# Redesigning a nanobody against a bacterial DNA glycosylase

The target was a putative bacterial 3-methyladenine DNA glycosylase: MAKPADGFVLGQEFFDRDTVTIARELLGKVLVREIDGTRLWGRLVEVEAYLGPDDLAAHSRGGRRTPRTEVMFGAPGHAYVYFTYGMHWCLNFVTREEGVPQAVLVRALEPGPGVGRCGGPGLVTRALSIDRALNGVRLQPPDLYVIDDGAPRQRVFVTPRIGVQGTGRWEKRHLRFCVDSPYLSRRLKKA

The starting binder was a nanobody: QVQLQESGGGLVMTGGSLRLSCAVSGRTFSIIFVAWFRQAPGKEREFVSGMVWKTGESYSADSVKDRFTISRDKTKNTVYLQMNSLKPEDTAVYYCAAIPRGKDADVEDPDDYNYWGQGTQVTVSS

A model of the two together, with the target as the first chain:
């Protein structure tokens, strides 16, 4: 598989929009992690939208603003990275204008050449060497960024999010966005 | 309702060891993650070490990962923190805390923990 062509880097203005719109448009874009001159990358195939403060599944639920969640309330186009009791790092892209604590979780990639399995949020961060050091960084070259390399858009499937039990109506909201891909963290139901 | 009770704190010399215990009682089946936090005078609470309640898989802060080990005795619903090679900067009140099922959480964020013990003092002297 060839490395991605020179593409358009998605800047802060891309992330300063409606979070659901961003989630749909991120599918098929390329996530790039650059370490010591080496590019690791994968194509986004599965993401989830988190619509705080009303979203009971979001870390910013009820307007919770802690030192750890502060990055979500900041400028769009920054990474929010945290460690969860699933024993892995999670990468989120902060969205919407400053003060609105919404984000898109990266759940799966189609891995680029030399990149390991990316069929789950912890697999993504492991494969791309993403941890606390990237929390709060601006999504731009060289370290961590998203590019549009002109790949054709695929049909978007929308389902409930994974792992958000106990959040009332939010448990059933269709805020998981994916393409039909063998690289998904969870297969699409074909019923 | 879950209750947490710490024990095992005390005075120890630099280089020494202590084992803290956290007895977990009540609706323990509702717990997904248990962790130790510590708070030195004038500082915020900070994450030390934690584990998945059901599986025992653990995660520790970088500052302690080669010196402290979290473990569990399933028969007693007790979580332990074995602290070795203690240093004066480890002096703090140590708290046991737990996250219940039903929400995603940043395990290093004390505000994501619903249940807290009363704390046990650890003092490391030179």
């Amino acid at each position: 598989m060839a490395k991605p062509a020179d593409g358009f880097v998605l800047g802060q203005e891309f992330f300063d929009r409606d979070t659901v719109t961003i989630a749909r448009e991120l599918l098929g874009k390329v996530l790039v992690r650059e370490i010591d001159g080496t590019r690791l990358w994968g194509r986004l195939v599965e993401v989830e939208a988190y619509l705080g403060p009303d979203d009971l599944a979001a870390h910013s639920r009820g307007g919770r603003r802690t030192p750890r969640t502060e990055v979500m309330f900041g400028a769009p186009g920054h990474a929010y990275v945290y460690f969860t009791y699933g024993m892995h790092w999670c990468l989120n892209f902060v969205t919407r204008e400053e003060g609105v604590p919404q984000a898109v979780l990266v759940r799966a990639l189609e891995p680029g050449p030399g990149v390991g399995r990316c069929g789950g949020p912890g697999l993504v961060t492991r494969a791309l060497s993403i941890d606390r050091a990237l929390n709060g960084v601006r999504l731009q070259p060289p370290d961590l960024y998203v590019i549009d390399d002109g790949a054709p858009r695929q049909r978007v499937f929308v389902t409930p999010r994974i792992g958000v039990q106990g959040t009332g109506r939010w448990e059933k909201r269709h805020l998981r966005f994916c393409v039909d891909s063998p690289y998904l963290s969870r297969r699409l139901k074909k019923a | 309702q879950v209750q947490l009770q710490e024990s095992g704190g005390g005075l120890v010399m630099t280089g020494g060891s202590l084992r803290l215990s956290c007895a977990v009682s009540g609706r323990t089946f509702s717990i997904i993650f248990v962790a130790w936090f510590r708070q030195a005078p004038g500082k915020e609470r900070e994450f030390v070490s934690g584990m998945v309640w059901k599986t025992g898989e653990s995660y520790s802060a970088d500052s302690v990962k080669d010196r402290f080990t979290i473990s569990r005795d399933k028969t007693k619903n007790t979580v332990y923190l074995q602290m070795n090679s203690l240093k004066p900067e480890d002096t703090a009140v140590y708290y046991c805390a737990a996250i219940p099922r039903g929400k995603d959480a940043d395990v290093e964020d004390p505000d994501d923990y619903n249940y807290w013990g009363q704390g046990t003092q650890v003092t490391v002297s030179s």

The site centred on target strand residues Y82, F83, T84 and M87 and loop residue Y85. Around this largely aromatic patch lay the target arginines R61, R64, R68 and R132. The nanobody approached with all three binding loops, CDR1, CDR2 and CDR3. Numbering is sequential along each chain and follows no antibody scheme.

All structures and outcomes here were computed, not measured.

## Trial 1: V107P

Replacing V107 in CDR3 with proline gave a far poorer predicted binder. Valine had rested against target F83, T84 and Y85, its backbone hydrogen-bonded to that of F83. The variant could not be placed reliably, so its contacts were unknown. Proline lacks an amide hydrogen and restricts the backbone, which probably disrupted this pairing. The starting design remained the incumbent, the best so far.

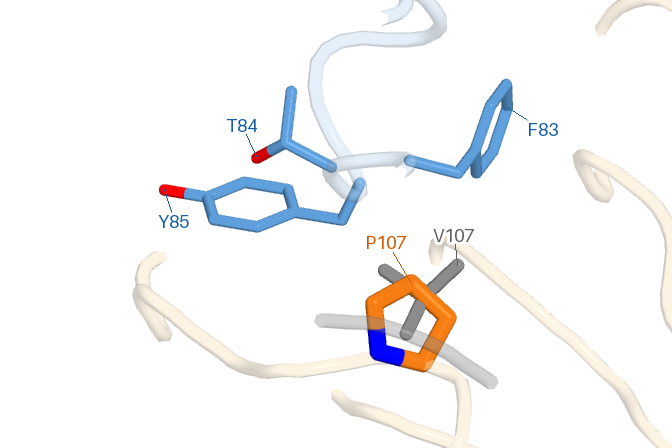
V107P beside target F83, T84 and Y85, with the old side chain gray, the new one orange and target residues blue. These views use one predicted model apiece and draw its polar contacts as dashes; the text counts only contacts that most of the models share.

## Trial 2: D106L

With D106L in CDR3, predicted affinity decreased. Aspartate had formed a salt bridge with target R68 and touched Y82. Leucine lay against both, and against target H59, but could not pair with a charge. Although binder D109 picked up a bridge to R68, hydrogen bonds from binder D104 and V107 to the target strand disappeared, suggesting that leucine unsettled its neighbours.

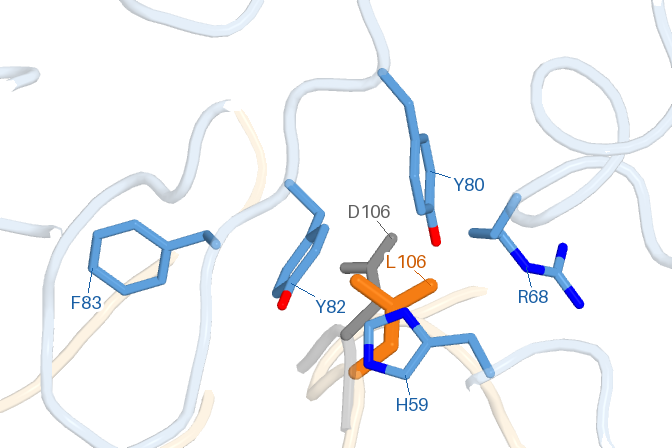
D106L among target H59, R68, Y80, Y82 and F83.

## Trial 3: F33I and A105L

F33I in CDR1 came together with A105L in CDR3, and the modelled interface deteriorated sharply. Both original residues had leaned on target Y85, and the alanine backbone had hydrogen-bonded to target T84. No dependable binding arrangement emerged for the variant. Losing an aromatic ring or crowding the alanine's position could have been responsible, but the trial did not separate them.

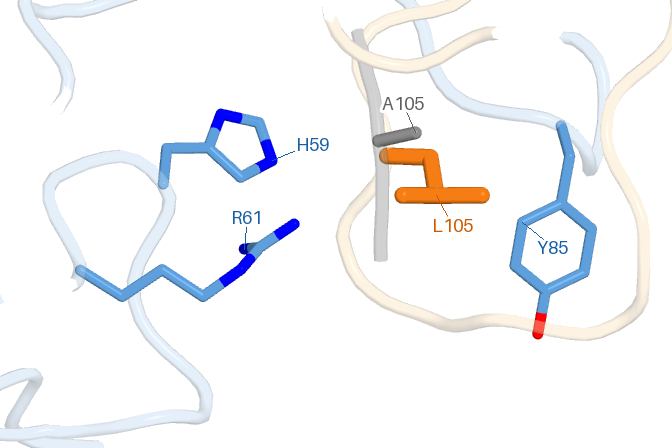
A105L near target H59, R61 and Y85.

## Trial 4: V52T and D104Y

Combining V52T in CDR2 with D104Y in CDR3 produced a poorer predicted binder. Threonine preserved valine's contact with target M87. Aspartate had hydrogen-bonded to target H59, Y82 and T84, whereas tyrosine offered only a backbone hydrogen bond to H59. The loss of that compact polar network was a plausible cause, though V52T may have contributed.

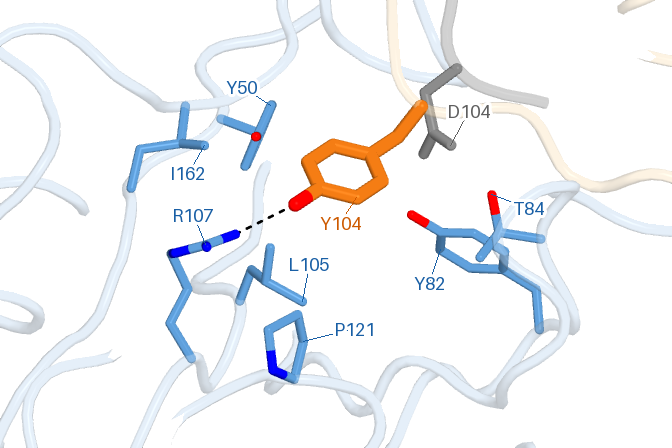
D104Y with target residues including Y50, Y82, T84 and R107.

## Trial 5: F33W

The CDR1 replacement F33W improved the modelled interface. Phenylalanine had contacted target Y85, while tryptophan's larger ring system reached both Y85 and M87. Elsewhere, binder I99 gained contact with Y85, the backbone of binder G102 hydrogen-bonded to it, and binder Y59 met target W89. Fuller coverage of the hydrophobic patch apparently outweighed a lost salt bridge between binder E108 and target R68. This design became the incumbent.

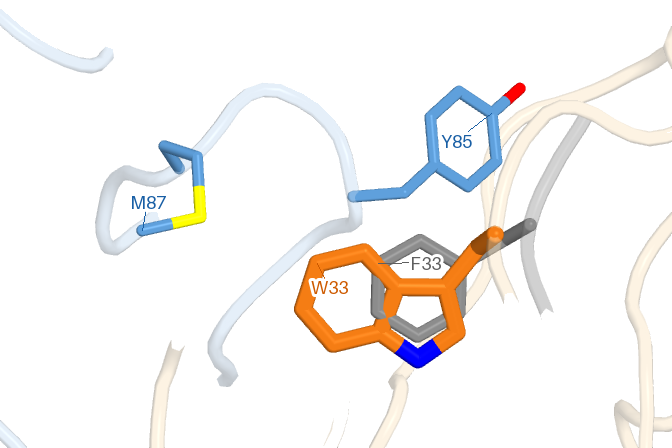
F33W beside target Y85 and M87.

## Trial 6: A105Q

Predicted affinity decreased steeply with A105Q in CDR3. Alanine's packing against target Y85 and backbone hydrogen bond to T84 gave way to glancing contacts. Binder E108 recovered its bridge to target R68, but binder I99, K103 and D104 lost interactions with target Y85, R61 and Y82, respectively. Glutamine was probably too large to let the loop sit closely.

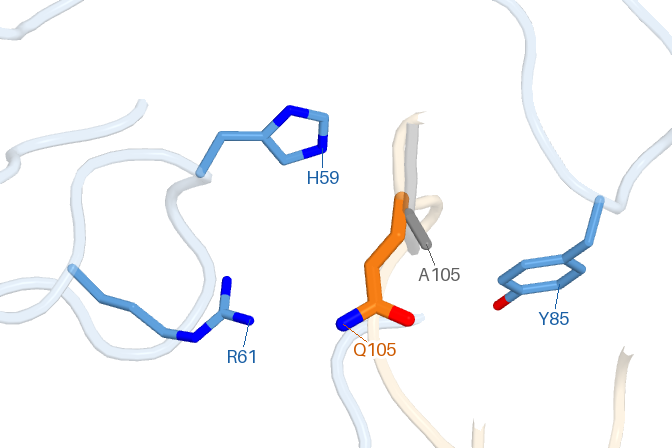
A105Q near target H59, R61 and Y85.

## Trial 7: K103R

K103R in CDR3 made a better predicted binder. Like lysine, arginine lay against target R61 despite their shared positive charge, and its backbone hydrogen-bonded to target Y85. It added a hydrogen bond to the backbone of target L56, while binder D106 gained packing against target R68. Arginine's broad guanidinium group may have reached a partner that lysine could not. The replacement joined F33W in the incumbent.

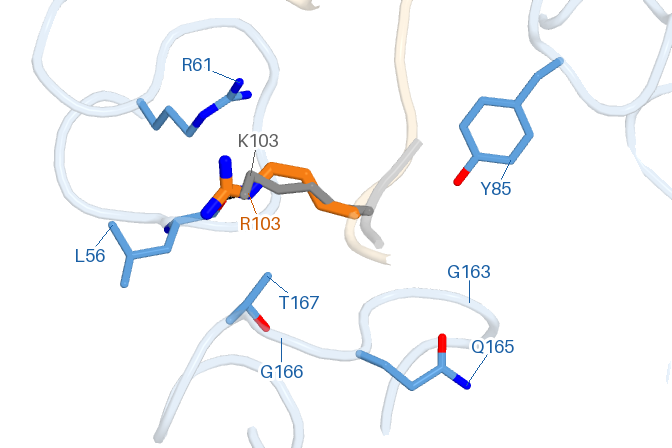
K103R with target residues including L56, R61, Y85 and Q165.

## Trial 8: A105Q

A105Q was tried on the new incumbent, and the modelled interface deteriorated. Glutamine again only grazed the target, giving up alanine's hold on T84 and Y85. Binder D104 shifted its packing from target Y82 to T84, and binder D106 no longer packed against target R68. The penalty was smaller than before, but both backgrounds pointed to limited room here.

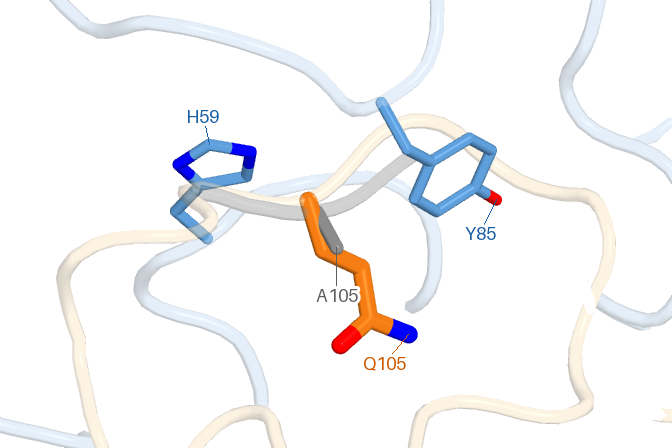
A105Q beside target H59 and Y85.

## Trial 9: D106E

Lengthening the CDR3 acid through D106E yielded a much poorer predicted binder. Glutamate still touched target R68 and Y82 and gained a hydrogen bond to target Y80, but the salt bridge to R68 was gone. Since the charge was unchanged, the extra methylene probably gave the side chain an unsuitable geometry.

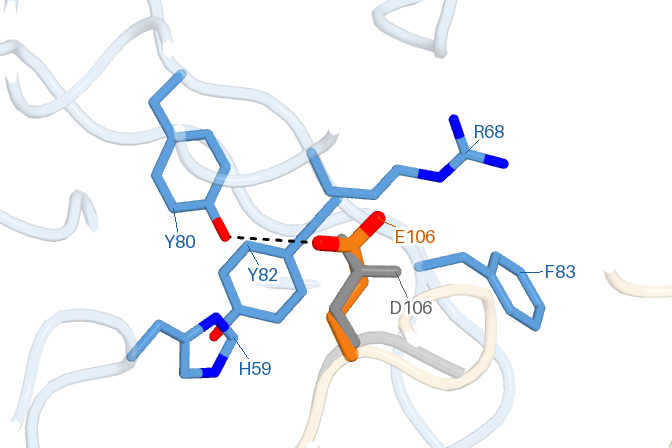
D106E among target H59, R68, Y80, Y82 and F83.

## Trial 10: R103S

After R103S in CDR3, predicted affinity decreased. Serine retained the backbone hydrogen bond to target Y85 and formed another with the backbone of target Q165, but lost arginine's contacts with target L56 and R61. Relieving the like-charge pairing with R61 apparently did not make up for the shorter reach, and the incumbent kept arginine.

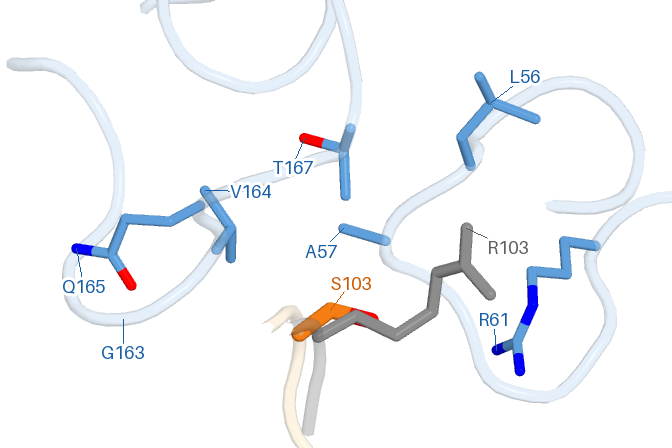
R103S with target residues including L56, R61, Q165 and T167.

## Trial 11: V52I

The modelled interface deteriorated with V52I in CDR2. Valine and isoleucine, both branched and hydrophobic, each rested on target M87. Binder D106 lost its packing against target R68, but the local contacts did not explain the result.

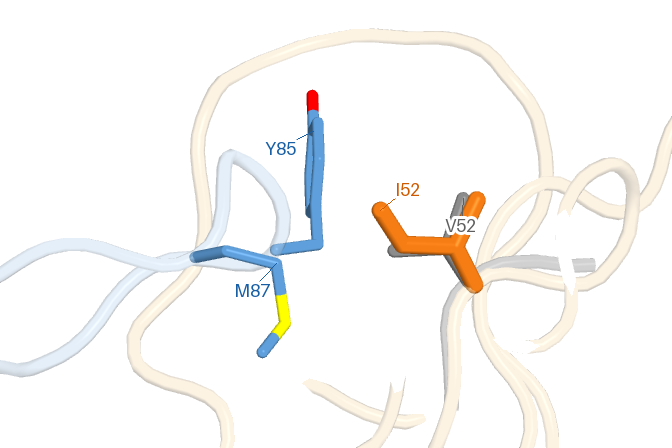
V52I near target Y85 and M87.

## Trial 12: E57K

E57K reversed a charge in CDR2 and left predicted affinity about the same. Both side chains lay against target M87, suggesting that this contact depended on their methylene groups more than on their charged tips. The replacement was not carried forward.

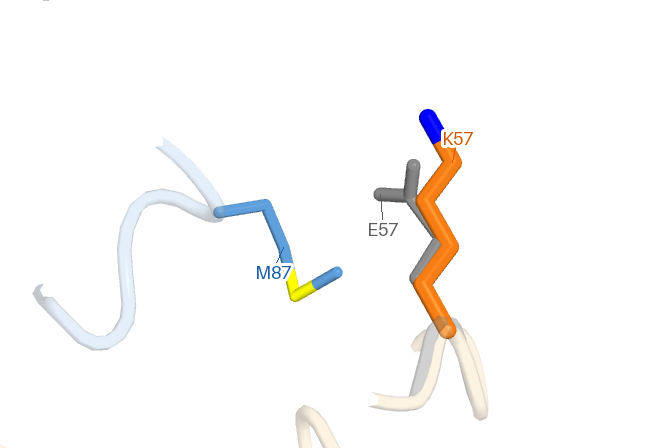
E57K beside target M87.

## Trial 13: I32L

The CDR1 replacement I32L resulted in a poorer predicted binder. Leucine contacted target Y85, just as isoleucine had. Moving the branch point may have altered the fit against the ring, although the contacts showed no clear cause.

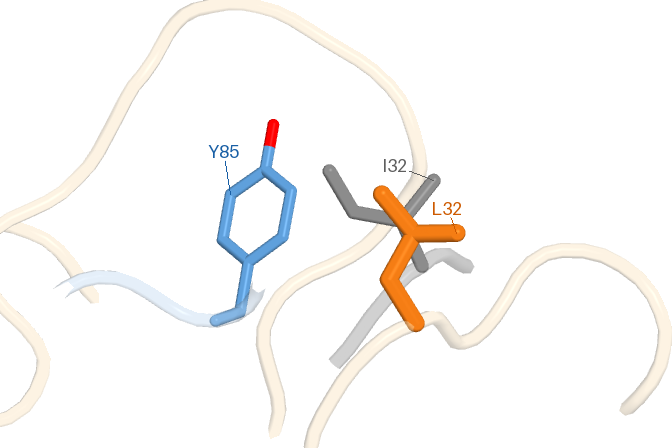
I32L beside target Y85.

## Trial 14: E57R and D111Y

When E57R in CDR2 was paired with D111Y in CDR3, predicted affinity increased. Arginine maintained the contact with target M87. Tyrosine lay against target T66, as aspartate had, and added a backbone hydrogen bond to target R64. Binder R103 also reached target T167 and binder D106 hydrogen-bonded to target Y80, while binder D109 lost a salt bridge to R64.

These shifts suggested a better seated CDR3, but neither replacement was tested alone, so the credit belonged to the pair. Both entered the incumbent.

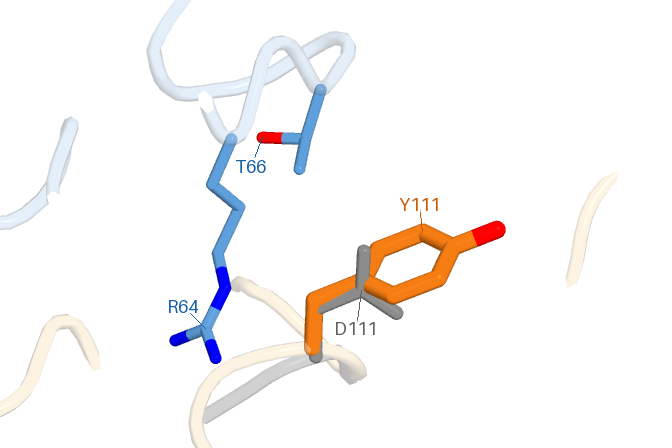
D111Y near target R64 and T66.

## Trial 15: D106N

With D106N in CDR3, predicted affinity was essentially unchanged, and the incumbent stayed. Asparagine kept the contact with target Y82 but lost aspartate's interactions with R68 and Y80. Binder E44 formed a salt bridge to R68, perhaps compensating. Alongside the leucine and glutamate results, this suggested that a short, polar side chain mattered more here than charge.

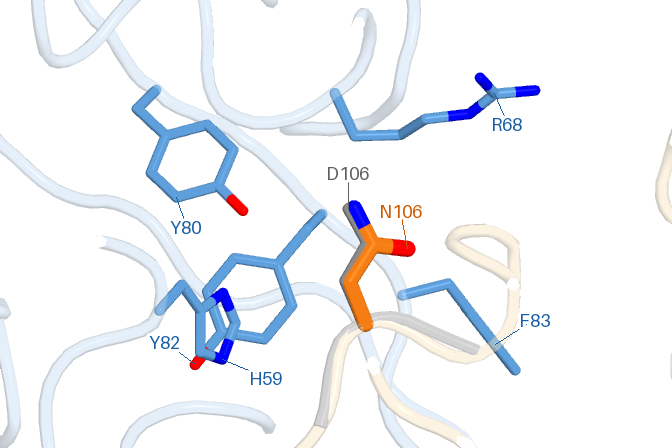
D106N among target H59, R68, Y80, Y82 and F83.

## The final design

The best design came from trial 14 and carried F33W, E57R, K103R and D111Y. It was a far better predicted binder than the start, with a confidently modelled interface.

Its sequence was: QVQLQESGGGLVMTGGSLRLSCAVSGRTFSIIWVAWFRQAPGKEREFVSGMVWKTGRSYSADSVKDRFTISRDKTKNTVYLQMNSLKPEDTAVYYCAAIPRGRDADVEDPYDYNYWGQGTQVTVSS

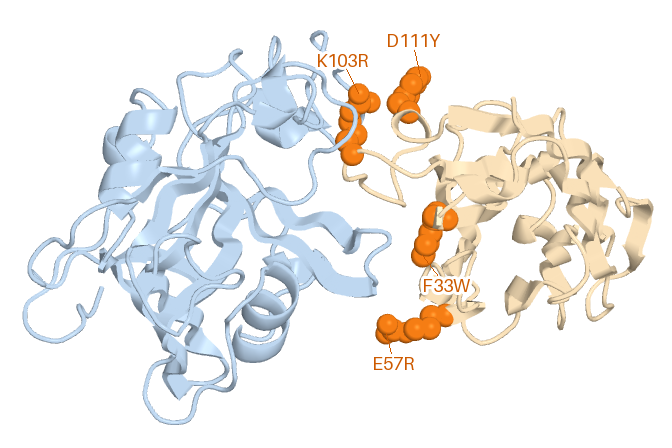
The final complex, with the target pale blue, the binder pale orange and side chains that differ from the start as orange spheres.

## What this target wants from a binder

The predictions favored a CDR3 fitted closely against target Y82 through Y85. On the binder, that meant a long hydrogen-bond donor at R103, a compact polar side chain at D104, a small one at A105, aspartate or asparagine at 106, and a backbone at V107 free to pair with target F83. Binder acids D62, E108 and D112 met the surrounding target arginines, although they were never varied.

Over target Y85 and M87, the models preferred a broad aromatic ring at binder position 33, supported by the original I32 and V52. Binder position 57 accepted long side chains of either charge, and R57 with Y111 was favored as a pair.

The predictions argued against proline at binder position 107, bulk at 105, leucine or glutamate at 106, serine at 103 and, less certainly, tyrosine at 104. Even the conservative I32L and V52I lowered predicted affinity, suggesting that shape deserves as much attention as chemical class at this site.